Interviewer: The target is a lipoprotein from Verrucomicrobiota: MAKSRSAYILLSMLFLLGACMENEKPVTLGMSLIDKKISMTKSKVNELNVEVYLISEEEATGELLAKAMDINSLEIGRAKQALTLGKDEAKLITFTFDTNVEMDLVTKFVIDFRKE

The starting nanobody, numbered sequentially along its chain, is: QVQLQESGGGLVQPGGSLRLSCAASGLTFSIFAMGWFRQAPGKEREFVAMIFWENGITDYADSVKGRFTISRDNGKNTVYLQMDSLKPEDTAVYYCAAAVEPPSRYKRPESYDSWGQGTQVTVSS

How does it sit?

Designer: All structures and binding outcomes here are computed, not measured. The binder lies across the target's strands. Its CDR1 residue F32 touches target K42 and Y53, CDR2 covers target M40 to K42, and CDR3 runs along target D88 to A90, with binder K107 forming a salt bridge to target D88.

Interviewer: The first round is N55->K/R105->Y. Binder N55 hydrogen-bonds to the target's M40 backbone and touches T41, while binder R105 forms a salt bridge with target E89. What happens?

Designer: The pair is predicted to strengthen binding and is kept. K55 lies along target M40, T41 and K42, and Y105 hydrogen-bonds to target E89. Lysine's longer reach may help, but either change could be responsible.

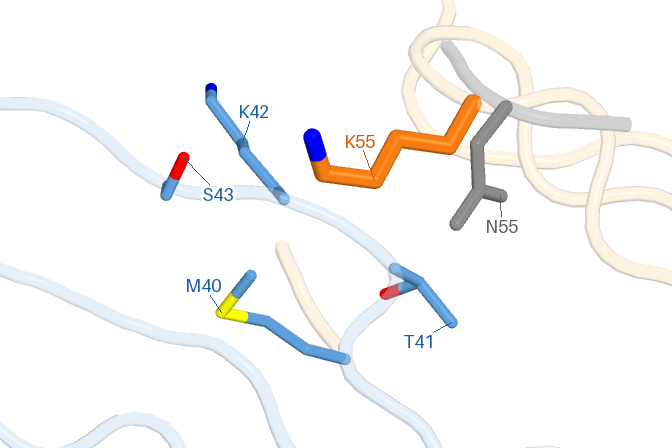
N55->K is shown with the old side chain gray, the new one orange, and target M40 to S43 blue. Throughout, dashed lines are the polar contacts of just the one model drawn; only those that persist from model to model count as bonds in the text.

Interviewer: What about Y105->Q/Y106->L? Y105 has that bond to target E89, and Y106 rests against target I55 and A90.

Designer: Expected affinity falls sharply against the best design so far. No reliable binding arrangement emerges, perhaps because two broad aromatic surfaces go at once.

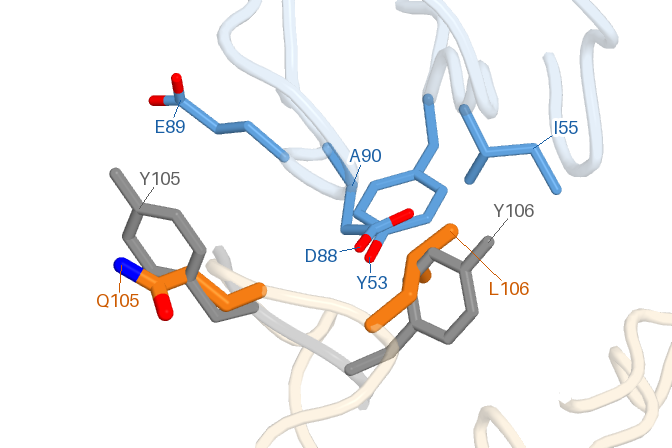
Y105->Q/Y106->L is overlaid on the earlier pose near target I55, E89 and A90.

Interviewer: And P103->E/S104->V/Y105->D? The backbones of P103 and S104 hydrogen-bond to target Y53 and A90 respectively, and Y105 meets target E89.

Designer: Binding is predicted to weaken greatly, and the placement is uncertain. The added acids may be repelled by target D88 and E89.

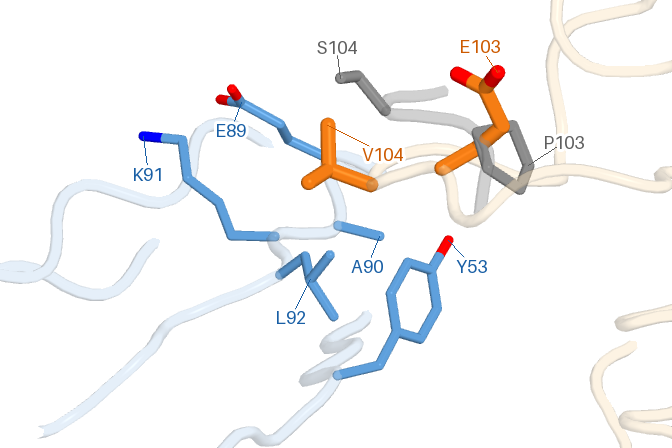
P103->E and S104->V are overlaid on the earlier pose near target Y53 and E89 to L92.

Interviewer: K55->R/S104->A alters the lysine along target M40 to K42 and the serine bonded to target A90. How does it fare?

Designer: It is expected to reduce affinity. A104 keeps the backbone bond, R55 trades target K42 for a hydrogen bond to S43, and binder F52 loses target Y53. The lost packing may outweigh the new bond.

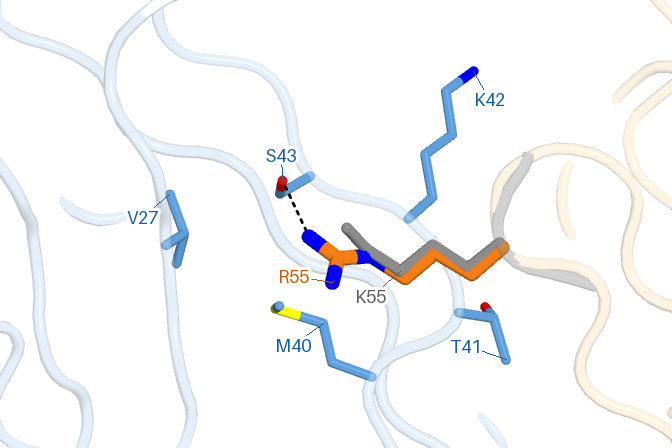
K55->R appears with target V27 and M40 to S43.

Interviewer: K55->A/Y106->F shortens that same lysine and removes the hydroxyl from the ring on target I55 and A90. The result?

Designer: Weaker binding is predicted, with no dependable pose. Alanine probably cannot cover the surface that lysine does, though the two effects are not separated.

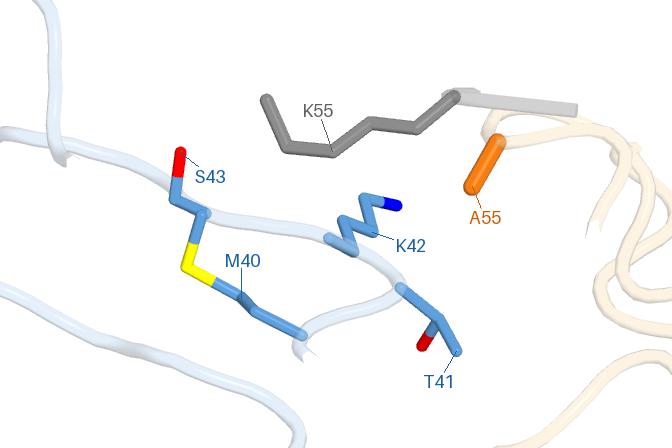
K55->A is drawn beside target M40 to S43.

Interviewer: What of E54->D? E54 touches target K42 and hydrogen-bonds to the target's S43 backbone.

Designer: This is expected to enhance affinity, and it carries forward. D54 still touches target K42, and binder K55 gains a backbone bond with target T41 and a hydrogen bond to S43. The shorter acid may let the loop settle against the strand, offsetting its own lost bond and that of Y105 to target E89.

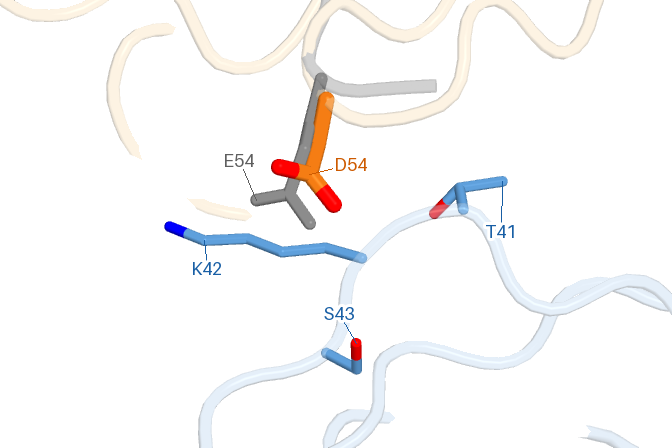
E54->D is shown with target T41, K42 and S43.

Interviewer: Then D54->N/P103->F, where D54 contacts target K42 and the P103 backbone bonds to target Y53?

Designer: Predicted binding is much weaker, and the binder finds no convincing position. Losing a negative charge beside a lysine could matter, as could the bulky ring.

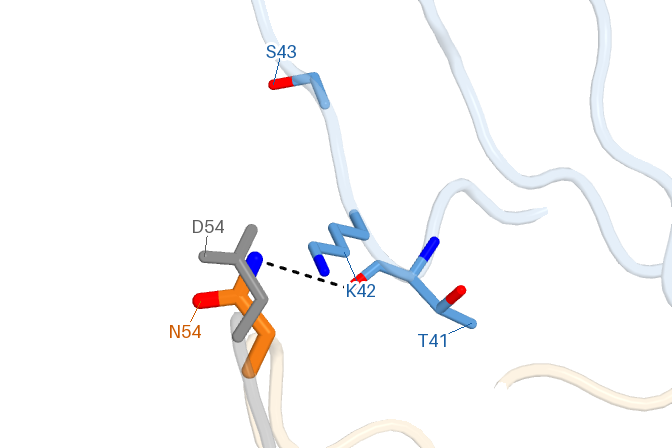
D54->N is shown with target T41, K42 and S43.

Interviewer: How about P103->V/Y106->D, replacing the proline at target Y53 and the tyrosine on target I55 and A90?

Designer: That is expected to reduce affinity greatly. There is no trustworthy pose, but aspartate seems poorly suited to a nonpolar patch beside target D88.

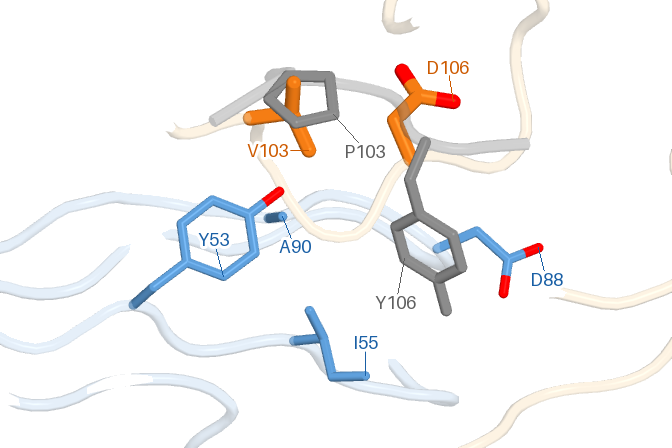
P103->V/Y106->D is overlaid on the earlier pose near target Y53, I55, D88 and A90.

Interviewer: What does S104->G do, given the serine's backbone bond with target A90?

Designer: Predicted affinity is essentially unchanged, so the change is not adopted here. The bond survives, as it needs no side chain. Binder Y106 gains a backbone bond with target D88 while binder K55 loses its own with target T41, among shifts that may cancel out.

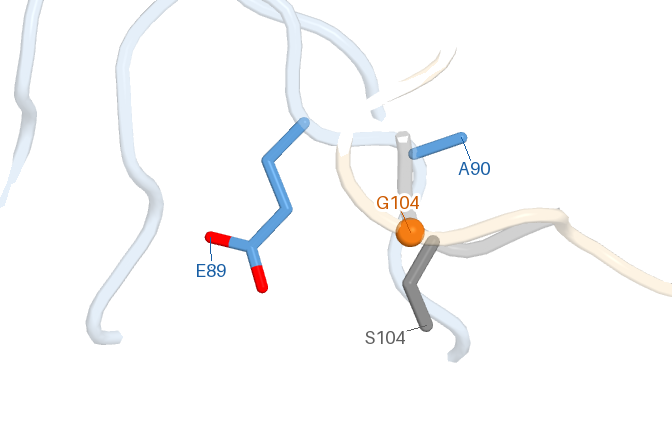
S104->G appears beside target E89 and A90.

Interviewer: And F52->W/Y105->F? F52 sits against target T41, Y53 and I55, and Y105 against target E89.

Designer: Together they are predicted to weaken binding. F105 stays on target E89, W52 exchanges target Y53 for A90, and binder K55 loses its backbone bond to target T41. The larger ring may displace CDR2.

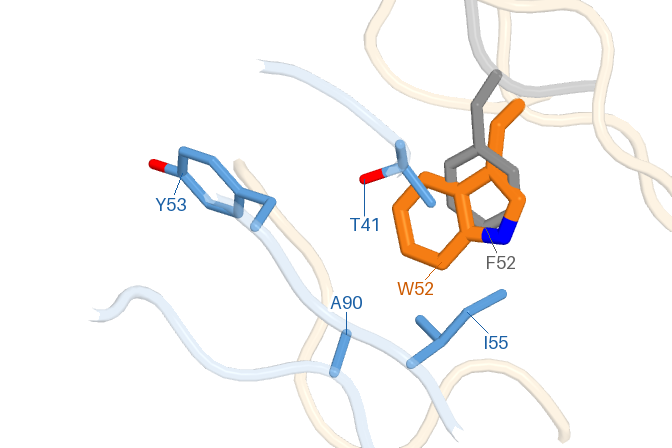
F52->W is drawn among target T41, Y53, I55 and A90.

Interviewer: Y105->W/Y106->F swaps the ring on target E89 and the ring on target I55 and A90. What follows?

Designer: Affinity is expected to drop. W105 also reaches target G86 and F106 gains a backbone bond with target D88, but binder F32 loses target K42 and binder K55 its bond to target S43. Gains in CDR3 may come at the other loops' expense.

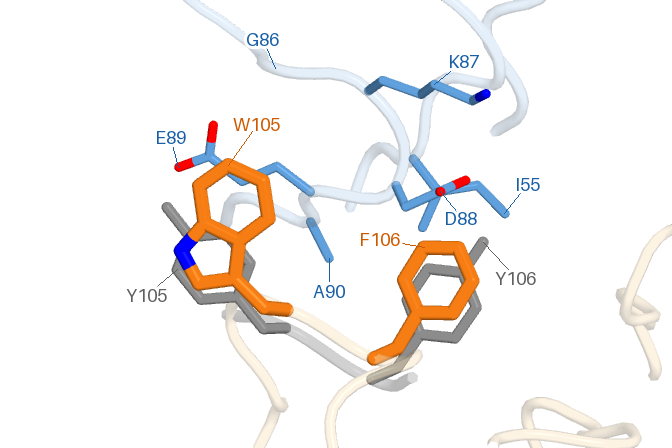
Y105->W/Y106->F appears with target I55 and G86 to A90.

Interviewer: What about I57->V/S104->G? I57 touches target T41, and S104 pairs with the target's A90 backbone.

Designer: Stronger binding is predicted, making this the best design so far. Both contacts persist, and binder Y106 gains a backbone bond with target D88, though binder P103 loses its bond to target Y53. Since glycine alone is neutral, valine appears to make the difference, at least alongside it. The contacts do not show why.

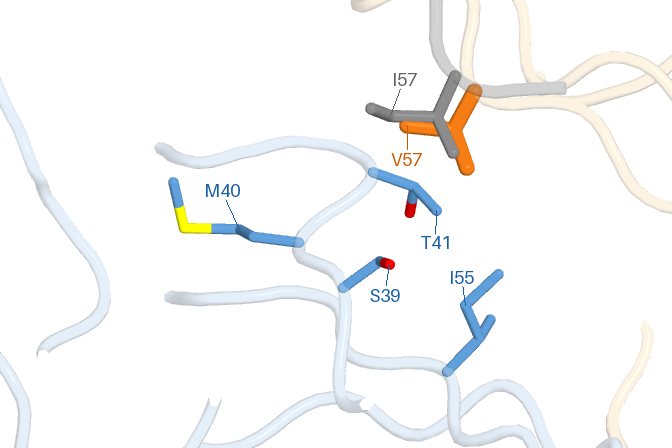
I57->V is shown near target S39, M40, T41 and I55.

Interviewer: Next is P103->Q/Y106->F. P103 now only grazes target A90, while Y106 touches target I55, D88 and E89 and makes that backbone bond.

Designer: A large loss of affinity is expected. Q103 reaches target K91 and bonds to the target's L92 backbone, but F106 touches only target A90. Losing the tyrosine's contacts may cost more than glutamine adds in this loop.

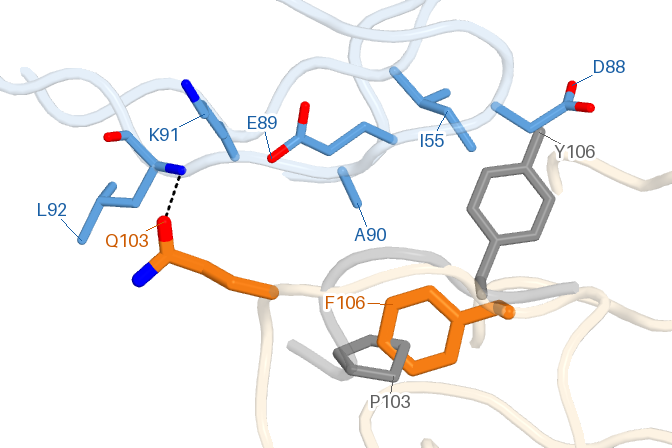
P103->Q/Y106->F is drawn with target I55 and D88 to L92.

Interviewer: And K55->N/Y105->R/Y106->F? K55 lines target M40 to K42, Y105 meets target E89, and Y106 lies on target I55, D88 and E89.

Designer: This is predicted to weaken binding severely, leaving no clear pose. Undoing the first round's changes plausibly contributes, but so may F106.

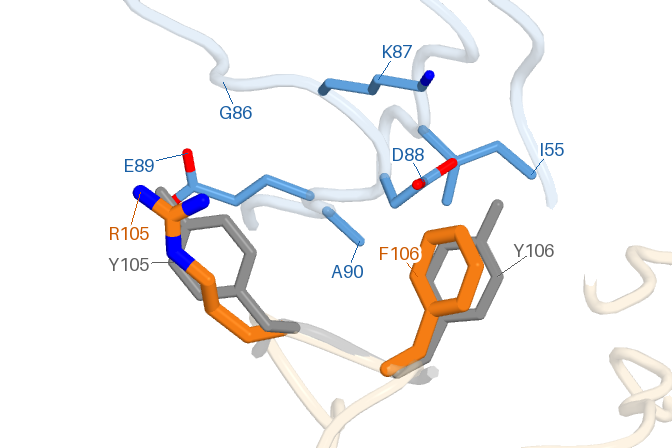
Y105->R and Y106->F appear near target I55 and G86 to A90.

Interviewer: What about P102->G/P103->Q/Y106->F? P102 rests on target Y53, P103 skims target A90, and Y106 contacts target I55, D88 and E89.

Designer: The combination is expected to enhance affinity and is kept. G102 makes little contact and F106 sits on target A90. Q103 touches target Y53 as well as K91 and L92, bonding to the L92 backbone. Only P102->G separates this from the unfavorable P103->Q/Y106->F, so glycine's flexibility may let the loop accommodate that pair.

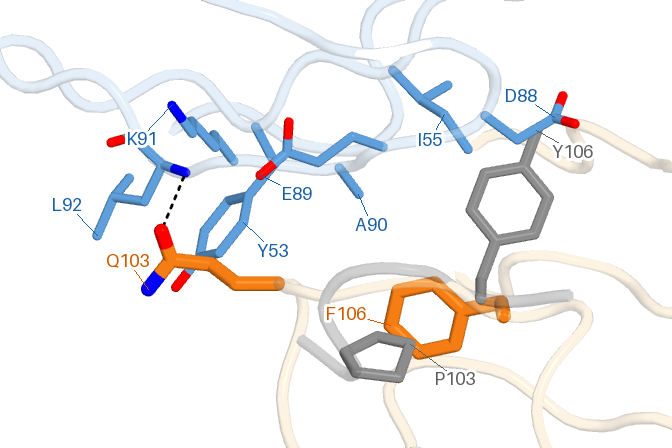
P103->Q and Y106->F are shown with target Y53, I55 and D88 to L92.

Interviewer: A33->P/V100->F alters residues with no lasting target contact. Does it matter?

Designer: Binding is predicted to be far weaker. Neither new residue engages the target steadily, and Q103 loses target Y53, although binder E101 gains a salt bridge with target K42. Altered loop shape is a possible cause.

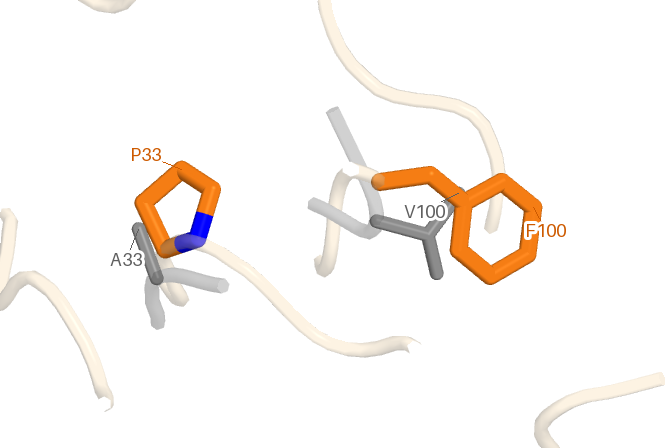
A33->P/V100->F is shown with no target residue near enough to draw.

Interviewer: And K55->P/Y105->Q? K55 lies along target M40 to K42, while Y105 touches target D88 and hydrogen-bonds to E89.

Designer: Expected affinity drops steeply, and no pose is reliable. Proline may distort CDR2, and glutamine lacks the ring's flat surface.

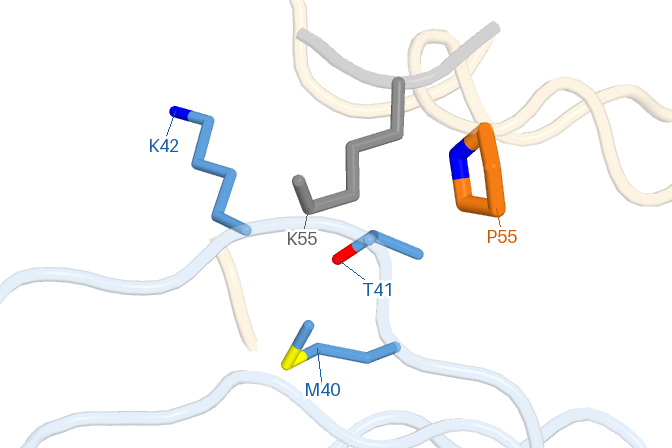
K55->P is drawn beside target M40, T41 and K42.

Interviewer: Which design is best overall?

Designer: The one carrying E54->D/N55->K/I57->V/P102->G/P103->Q/S104->G/R105->Y/Y106->F: QVQLQESGGGLVQPGGSLRLSCAASGLTFSIFAMGWFRQAPGKEREFVAMIFWDKGVTDYADSVKGRFTISRDNGKNTVYLQMDSLKPEDTAVYYCAAAVEGQGYFKRPESYDSWGQGTQVTVSS

It is predicted to bind far more strongly than the start, with moderate confidence in the modelled interface.

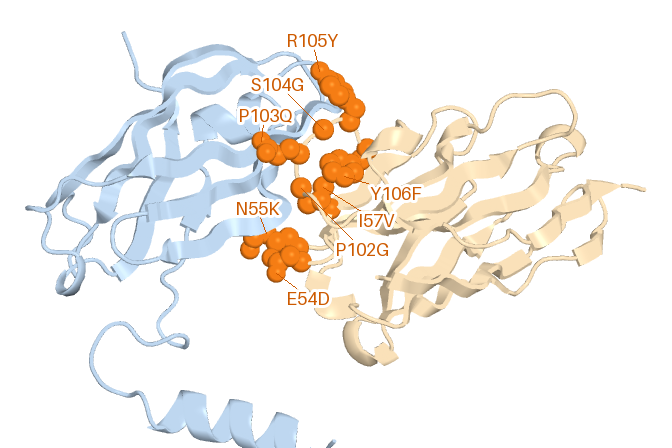
The final complex shows the target pale blue, the binder pale orange, and side chains that differ from the start as orange spheres.

Interviewer: What does this target want from a binder?

Designer: Along target S39 to K42, the predictions favor a short acid at binder position 54, lysine at 55 and a compact valine at 57, with the binder's F32 and F52 rings covering target Y53 and I55. In CDR3 they favor Q103 reaching target L92 when accompanied by a flexible G102, and a small residue at 104 pairing with the target's A90 backbone. Tyrosine at 105, an aromatic at 106 and the K107 salt bridge to target D88 complete the interface, though F106 features in a gain only alongside G102.

They disfavor combinations that put acids or other nonaromatic residues at binder 105 and 106, replace K55, enlarge 52 or 105 to tryptophan, or disturb A33 and V100. Most of those changes come in groups, so the cautions apply most firmly to the combinations.